A Three-Helix Minibinder on a Glutathione Transferase

The surface at issue is a shallow, mostly apolar groove on a glutathione transferase from a winged insect (Pterygota), lined by helices and loops, with backbone exposed along one edge and charged residues at its rim. Enzymes of this family join glutathione to other molecules. The binder is a 79-residue minibinder with three helices and a short C-terminal tail.

Target sequence: MAGILFSPDWICCSAEPNMPIDFYYIPGSAPCRAVLLAAKAVGVELNLKLTDLMAGEHLKPEFIKLNPQHCVPTIDDNGFALWESRAICTYLANQYGGNESLYPKDPKKRAVVDSRLYFDQGTLYQRFAEYYYPVMFGGAPFDEAKLKKLEEAYEYLDKFLDGQDWAAGSEMTLADISLASSVSTAEVVGFDLSKYANVTSWLKKCKSTLPGYGDVNQPGVEMFKEMFDKLTKK

Starting binder sequence: SPSRERLRRMISSLQQFAEFLEENGGGDSEELIQMLRELMNEVRNVLKSSDDDDDDDDDEIEALAEKIYRRFARIFFQR

In silico complex, binder last:
């Protein structure tokens, strides 16, 4: 595509290179790994921008112009900026997906997938962060009340999986992708999944079934575990 | 005091996170690492200005530790 300076006029006018989707992320982040998994399941390439993240107090104008919340993950799809990992996942499936089961078009099935994505964001992952991150980064002791809230979230997930193969129904969807990134993170830091038989069985299935799990999720999970072990010493 | 021990743990955790980023982050991680150093300095200043023997400061120290943690969380936590 580049260097077509001596081509006929209509060839120059009709050809613009397709650029991969720029993906701004932090290694080991569960929401970022959810987007990586979704991209694998959809079959799109991401241009990984590991080093372009700005801290909020030292704002780069370029990133703020792209994402005024200055958070990750963020994509730039050829001028279309988007953040919120679960919104990015549904965007990728709608825009580039050929697998209708990943994000069903049937309104009731889609509503259940969406409900599970919001559950992950606002309940399951949120309570994981509320329990672990103050210990890891804030000098706080482990808080029993926050643990109880996290356990309650896992009881809900276990109930959602009771009697069905996947988190939103009979087929693997974006709900499973998002939740697997969160649950695999809790597993490696020692959250006790043995109480939740359906979650345990479902996670094993995700590890063997989700496209790219070993390639794009497992290394980040291991990086998060290494960080957790370093930050929570005695 | 328990609150001062929390501040010391916070400094240790932020230092180790900065080291982790240096080992595993790219070149542009330097801005994040600099912010971590600024947060660590903020915590150190609280430690210097507080009296280990004065229990009256514990609630104020805990509130400040929580405020610093919340500021860190807004910058580094993902969505």
């Amino acid at each position: 595509m580049a260097g077509i300076l001596f081509s006929p006029d209509w060839i120059c006018c009709s050809a613009e290179p397709n650029m991969p989707i720029d993906f701004y992320y932090i290694p080991g982040s569960a929401p970022c790994r959810a987007v990586l998994l979704a991209a694998k399941a959809v079959g799109v390439e991401l241009n990984l921008k590991l080093t372009d993240l700005m801290a909020g107090e030292h704002l780069k104008p370029e990133f703020i112009k792209l994402n005024p919340q200055h958070c990750v993950p963020t994509i730039d799809d050829n001028g279309f900026a988007l953040w919120e990992s679960r919104a990015i996942c549904t965007y990728l499936a709608n825009q580039y997906g050929g697998n209708e089961s990943l994000y069903p078009k049937d309104p009731k099935k889609r509503a259940v997938v969406d409900s599970r994505l919001y559950f992950d964001q606002g309940t399951l992952y949120q309570r994981f962060a509320e329990y672990y991150y103050p210990v890891m980064f804030g000098g706080a002791p482990f808080d029993e009340a926050k643990l109880k809230k996290l356990e309650e979230a896992y009881e809900y997930l276990d109930k959602f999986l009771d009697g069905q193969d996947w988190a939103a129904g009979s087929e693997m969807t974006l709900a499973d992708i998002s939740l697997a990134s969160s649950v695999s993170t809790a597993e490696v830091v020692g959250f006790d999944l043995s109480k939740y038989a359906n979650v345990t069985s479902w996670l094993k299935k995700c590890k063997s079934t989700l496209p790219g799990y070993g390639d794009v999720n497992q290394p980040g999970v291991e990086m998060f575990k290494e960080m957790f072990d370093k930050l929570t010493k005695k | 005091s328990p609150s001062r021990e929390r501040l010391r743990r916070m400094i240790s955790s932020l230092q180790q996170f900065a080291e982790f980023l240096e080992e595993n982050g790219g070149g542009d991680s330097e801005e994040l690492i600099q912010m971590l150093r600024e947060l660590m300095n903020e915590v150190r200043n609280v430690l210097k200005s507080s009296d280990d023997d004065d229990d009256d400061d514990d609630d104020e120290i805990e509130a400040l530790a929580e405020k610093i943690y919340r500021r860190f969380a807004r910058i580094f936590f993902q969505r």

All the structures here, and all the gains, losses and neutral results, are computed estimates rather than measurements.

In the starting model, the binder's helix 1 ran along the target's M136-P141 stretch and the helix carrying M223, E226, M227 and K230. Binder R6, R9 and S13 hydrogen-bonded to target backbone, while binder F17 and F20 covered F137, M223 and M227. Binder Y69 and F72, on helix 3, met Y133, P134 and F137. The binder's tail lay by the target's V72 and E84, and its loop before helix 2 lay near T51 and K60.

The first mutant carried Q16D on helix 1, D55E in the acidic linker and F77M in the tail. It was predicted to be helpful, and became the incumbent. Binder residue 16 stayed against the target's K230, now with a negative charge facing a positive one, a likely advantage. Residue 77 left the target's Y133 and F137 for C71 and gained a backbone pairing with V72, while residue 55 touched nothing steadily. The three mutations were not separated.

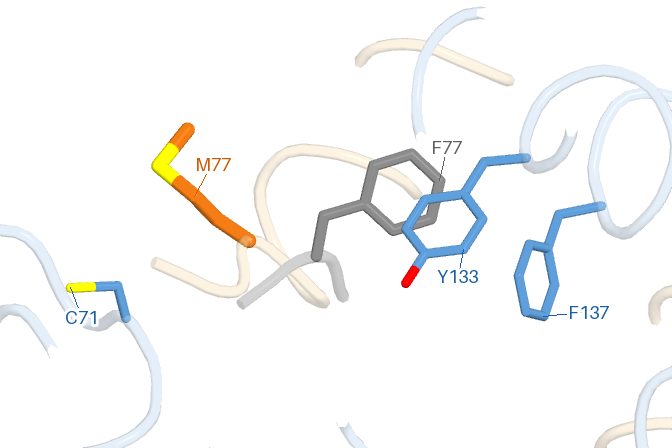
Close-up of F77M, with target residues C71, Y133 and F137 in blue, the old side chain in gray and the new one in orange. These views use one predicted model apiece and draw its polar contacts as dashes; the text counts only contacts that most of the models share.

The next mutant joined R6V, near the start of helix 1, to M77V in the tail. The pair was predicted to be severely damaging, so the incumbent stood. Binder R6 had hydrogen-bonded to the backbone of the target's G138 and lain against G139 and A140; V6 touched P141 instead, and the modelled pose shifted. V77 kept the contacts of M77. Suspicion therefore falls on position 6, where valine can offer neither charge nor a side-chain hydrogen bond.

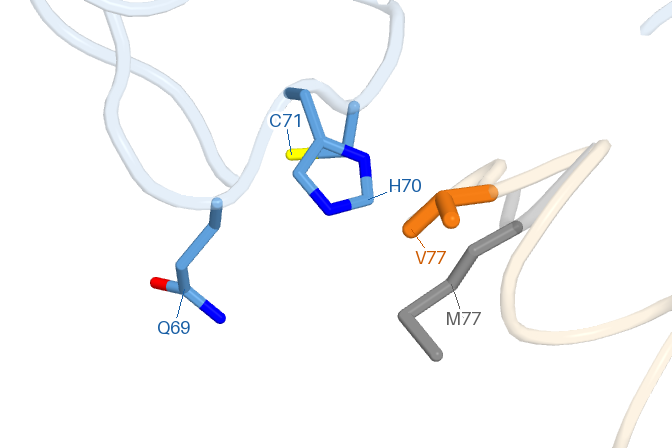
Close-up of M77V, with target residues Q69, H70 and C71.

F17L on helix 1, D28F and E31D in the following loop, and I75A on helix 3 were then combined. This mutant was predicted to be gravely harmful and was set aside. Binder F17 had filled space against the target's F137 and M227; L17 made only faint contact with M54, M227 and L231. D31 lost the salt bridge to K60, and F28 lost a backbone hydrogen bond to T51. A75 did gain contact with L53, but the whole pose moved. Leucine's smaller, non-aromatic side chain may have filled the site poorly, though the other mutations share the blame.

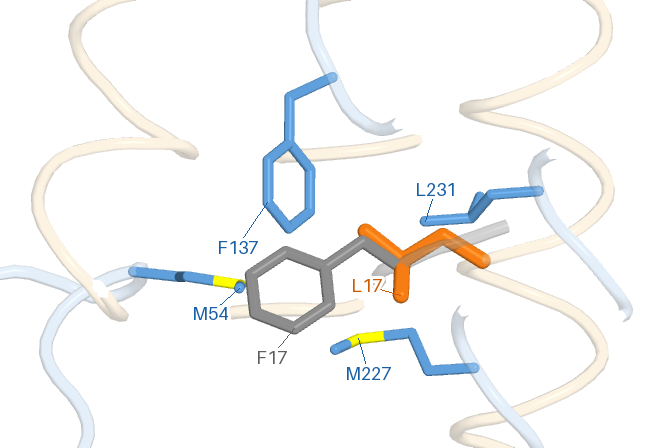
Close-up of F17L, with target residues M54, F137, M227 and L231.

The mutant after that held M10I on helix 1, S29I in the loop, Y69W on helix 3 and M77P in the tail. It was predicted to be profoundly damaging, and the incumbent was retained. The model settled on no reliable pose, so no new contacts can be read. At stake were binder M10 against the target's G138, Y69 against Y133, P134, F137 and G138, and the tail's backbone pairing with V72. Proline cannot donate a backbone hydrogen bond, which may have hurt the tail, but the four mutations cannot be told apart.

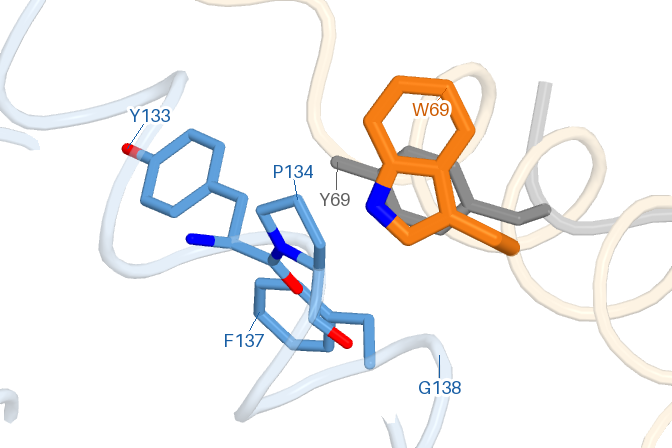
Close-up of Y69W, with target residues Y133, P134, F137 and G138.

F20Y on helix 1, Y69F and F76R on helix 3, and R79K at the C-terminus came together next. The mutant was predicted to be extremely harmful and was not kept. Again the modelled pose was unreliable. In the incumbent, binder F20 covered the target's M223, E226, M227 and K230, F76 touched I26, and R79 formed a salt bridge with E84 as well as backbone pairings with V72 and S85. A charge at position 76 probably suited its apolar neighbor poorly, but no single culprit can be named.

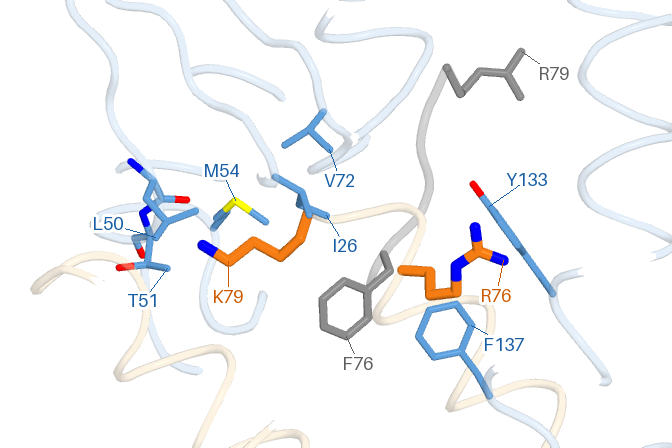
Close-up of R79K and F76R, the variant laid onto the earlier design's pose, with target residues I26, L50, T51, M54, V72, Y133 and F137.

Another mutant placed E19D, F20Y and N24Y on helix 1 and F72Y on helix 3. Its mutations were predicted to be heavily damaging together, leaving the incumbent in place. No dependable pose emerged. Binder E19 had bridged to the target's K230, F72 had rested on F137, and N24 had lightly met E226. Tyrosine at 20 and 72 adds a polar hydroxyl where phenylalanine had met largely apolar surface, a plausible but unisolated cause.

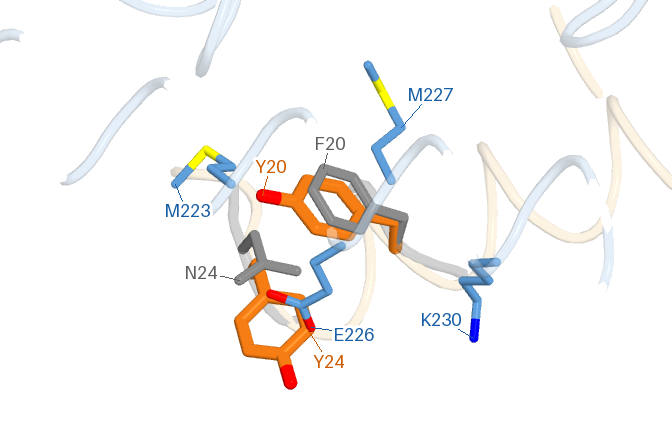
Close-up of F20Y and N24Y, the variant laid onto the earlier design's pose, with target residues M223, E226, M227 and K230.

D16Q on helix 1 was paired with Y69I on helix 3. This mutant was predicted to be drastically harmful, and the incumbent held. D16Q only restored the starting residue, which had also lain against the target's K230. Y69I removed an aromatic ring from the pocket formed by Y133, P134, F137 and G138. With the pose lost, the ring's removal is the likelier cause, though neither mutation was tested alone.

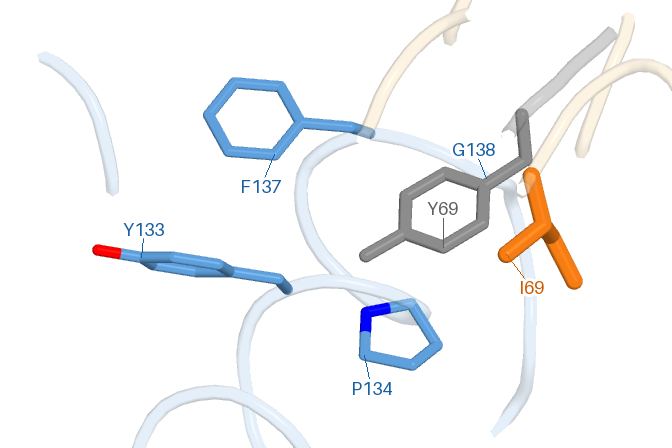
Close-up of Y69I, with target residues Y133, P134, F137 and G138.

M10I on helix 1, G26L in the loop and L32I on helix 2 made up the following mutant. It was predicted to be harmful, though less severely, and the incumbent remained. Here the pose was readable. I10 still met the target's G138, L26 gained L50 and M223, and I32 exchanged T51 for D52, M54 and A55. Against these gains, binder F17 left F137 for M54, and R79 lost C71. The contacts do not settle which mutation was at fault.

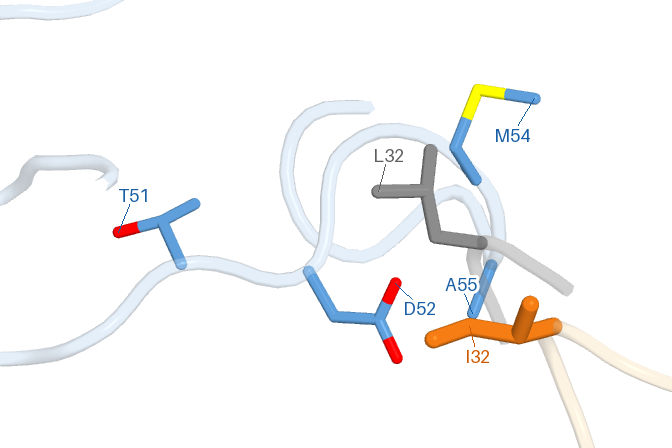
Close-up of L32I, with target residues T51, D52, M54 and A55.

S13Q on helix 1, G26L and E31G in the loop, and F76M on helix 3 were introduced together. The mutant was predicted to be advantageous and became the new incumbent. Binder S13 had hydrogen-bonded to the backbone of the target's M136; Q13 reached the backbone of V135, M136, G138, G139 and L231, and touched M136 and F137. L26 met P27 and L50. These outweighed the loss of E31's salt bridge with K60 and of F76's contact with I26. Glutamine's longer polar side chain probably helped, but its share was not isolated.

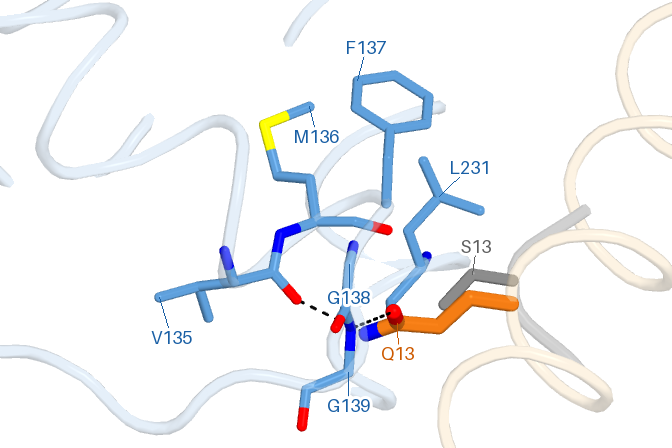
Close-up of S13Q, with target residues V135, M136, F137, G138, G139 and L231.

From this incumbent came F20R on helix 1, D28E in the loop and Y69G on helix 3. The trio was predicted to be ruinously damaging and was dropped. The modelled pose gave nothing to rely on. F20R put a charge where an aromatic ring had covered the target's M223 and M227, and Y69G took away the whole side chain facing Y133, P134 and F137. Either could plausibly undo the apolar contact; D28E merely kept an acid near D52.

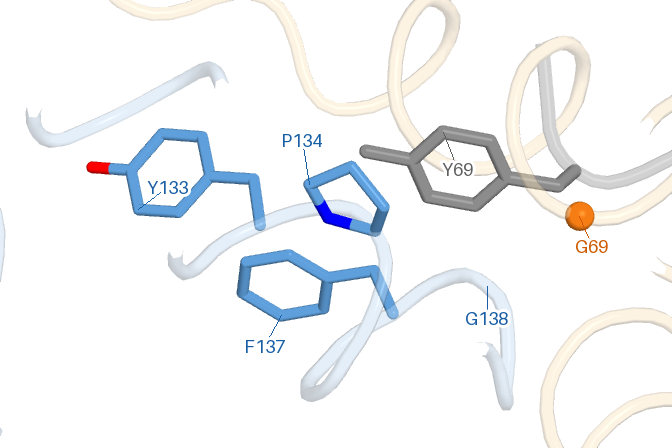
Close-up of Y69G, with target residues Y133, P134, F137 and G138.

R6T on helix 1, G27W and D28Y in the loop, and R79K at the C-terminus followed. The mutant was predicted to be very harmful, so nothing was carried forward. No trustworthy pose was found. Binder R6 had hydrogen-bonded to the backbone of the target's G138, and R79 had bridged to E84. Threonine is shorter than arginine and uncharged, which may have cost the first contact. Lysine keeps the charge at 79, so charge alone cannot explain a loss there.

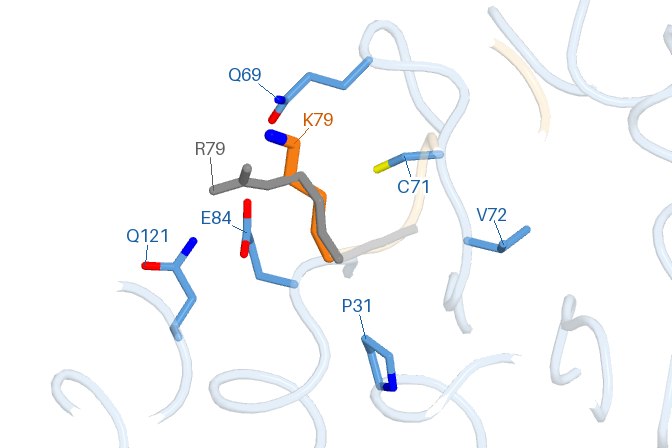
Close-up of R79K, with target residues P31, Q69, C71, V72, E84 and Q121.

R6S and Q13M on helix 1 were joined by R79K at the C-terminus. This mutant, too, was predicted to be severely damaging, and the incumbent stayed. With no reliable pose, only the threatened contacts are known: those of R6 and R79, and Q13's hydrogen bonds to the target's backbone. Methionine's side chain is apolar and a poor substitute for glutamine's hydrogen bonding, a probable but unseparated contribution.

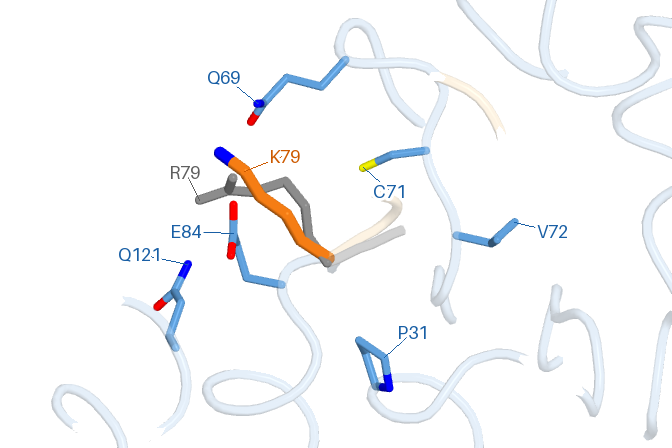
Close-up of R79K, with target residues P31, Q69, C71, V72, E84 and Q121.

The next mutant combined M10V and E23R on helix 1 with L32I on helix 2. It was predicted to be harmful, and was not adopted. V10 still met the target's G138. R23, however, set a positive charge near K230, where E23 had been a faint but oppositely charged neighbor; repulsion is a reasonable inference. I32 lost a backbone pairing with M54, and Q13 lost M136 and its bond to G138.

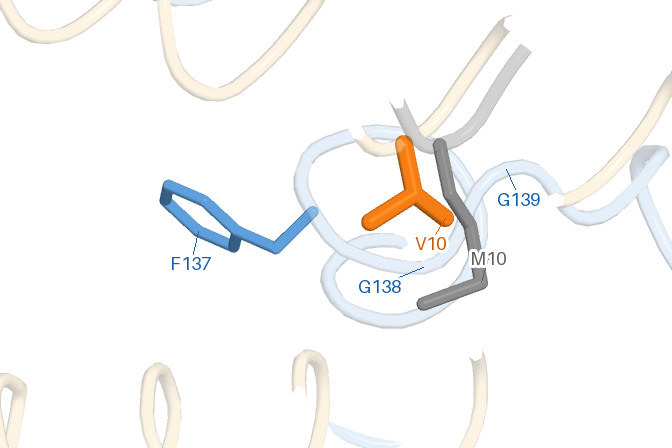
Close-up of M10V, with target residues F137, G138 and G139.

M10I and N24S, both on helix 1, were tried as a pair. They were predicted to be severely harmful, and the incumbent survived. I10 kept its contact with the target's G138, while S24 lost N24's contact with M223. Q13 also gave up M136, F137 and the bond to G138. Serine's shorter side chain may account for the lost M223 contact, but these changes do not fully explain so large a fall.

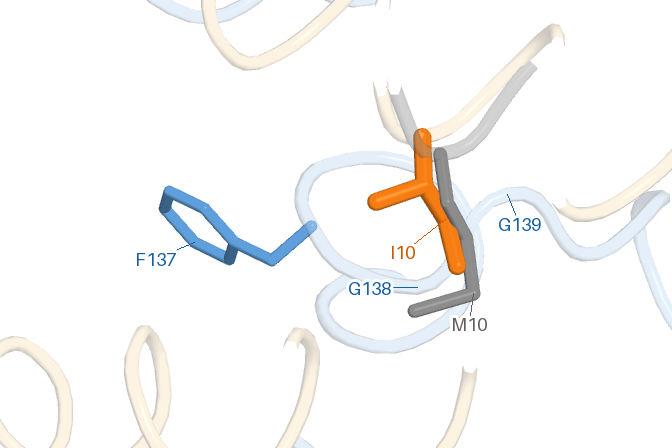
Close-up of M10I, with target residues F137, G138 and G139.

L32I and M35V, both on helix 2, formed the last mutant. It was predicted to be helpful and replaced the incumbent. Binder residue 32 exchanged its backbone pairing with the target's M54 for a backbone hydrogen bond to D52. M35 had touched nothing steadily, whereas V35 rested on H58. That added apolar contact may have helped, though the two mutations were not separated.

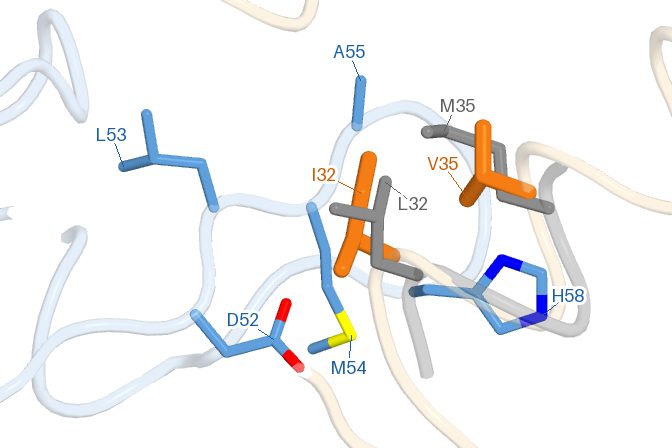
Close-up of L32I and M35V, with target residues D52, L53, M54, A55 and H58.

This last mutant was the best design overall, predicted to be far better than the start.

Final binder sequence: SPSRERLRRMISQLQDFAEFLEENGLGDSEGIIQVLRELMNEVRNVLKSSDDDDEDDDDEIEALAEKIYRRFARIMMQR

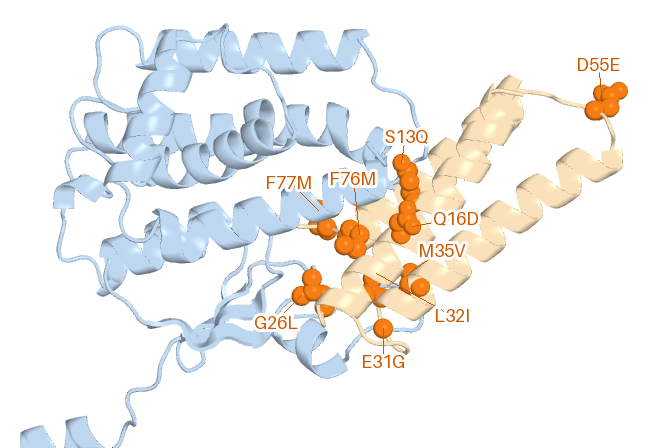
The whole final complex, target in pale blue and binder in pale orange, with side chains that differ from the start shown as orange spheres.

The predictions favor a binder that keeps a large aromatic side chain at 17 and 20, against the target's F137, M223 and M227, and tyrosine at 69, facing Y133, P134 and F137. Every replacement tried at these three positions fell in a losing mutant, though always in company. Arginine at 6 and glutamine at 13 suit the exposed backbone from V135 to G139; valine, threonine and serine at 6 all accompanied large losses. Methionine at 10 is best left alone, since isoleucine and valine appeared only in losing mutants, even where contact with G138 survived. Acids at 16 and 19 suit the target's K230 and K233, and a positive charge at 23 is better avoided. At the tail, arginine at 79 answers E84, and lysine there never appeared in a winning mutant; methionine at 77 is favored over the valine and proline tried. Leucine at 26 and isoleucine at 32 each appeared in both winning and losing mutants, so they seem acceptable rather than decisive, while valine at 35 has only one favorable, shared result behind it.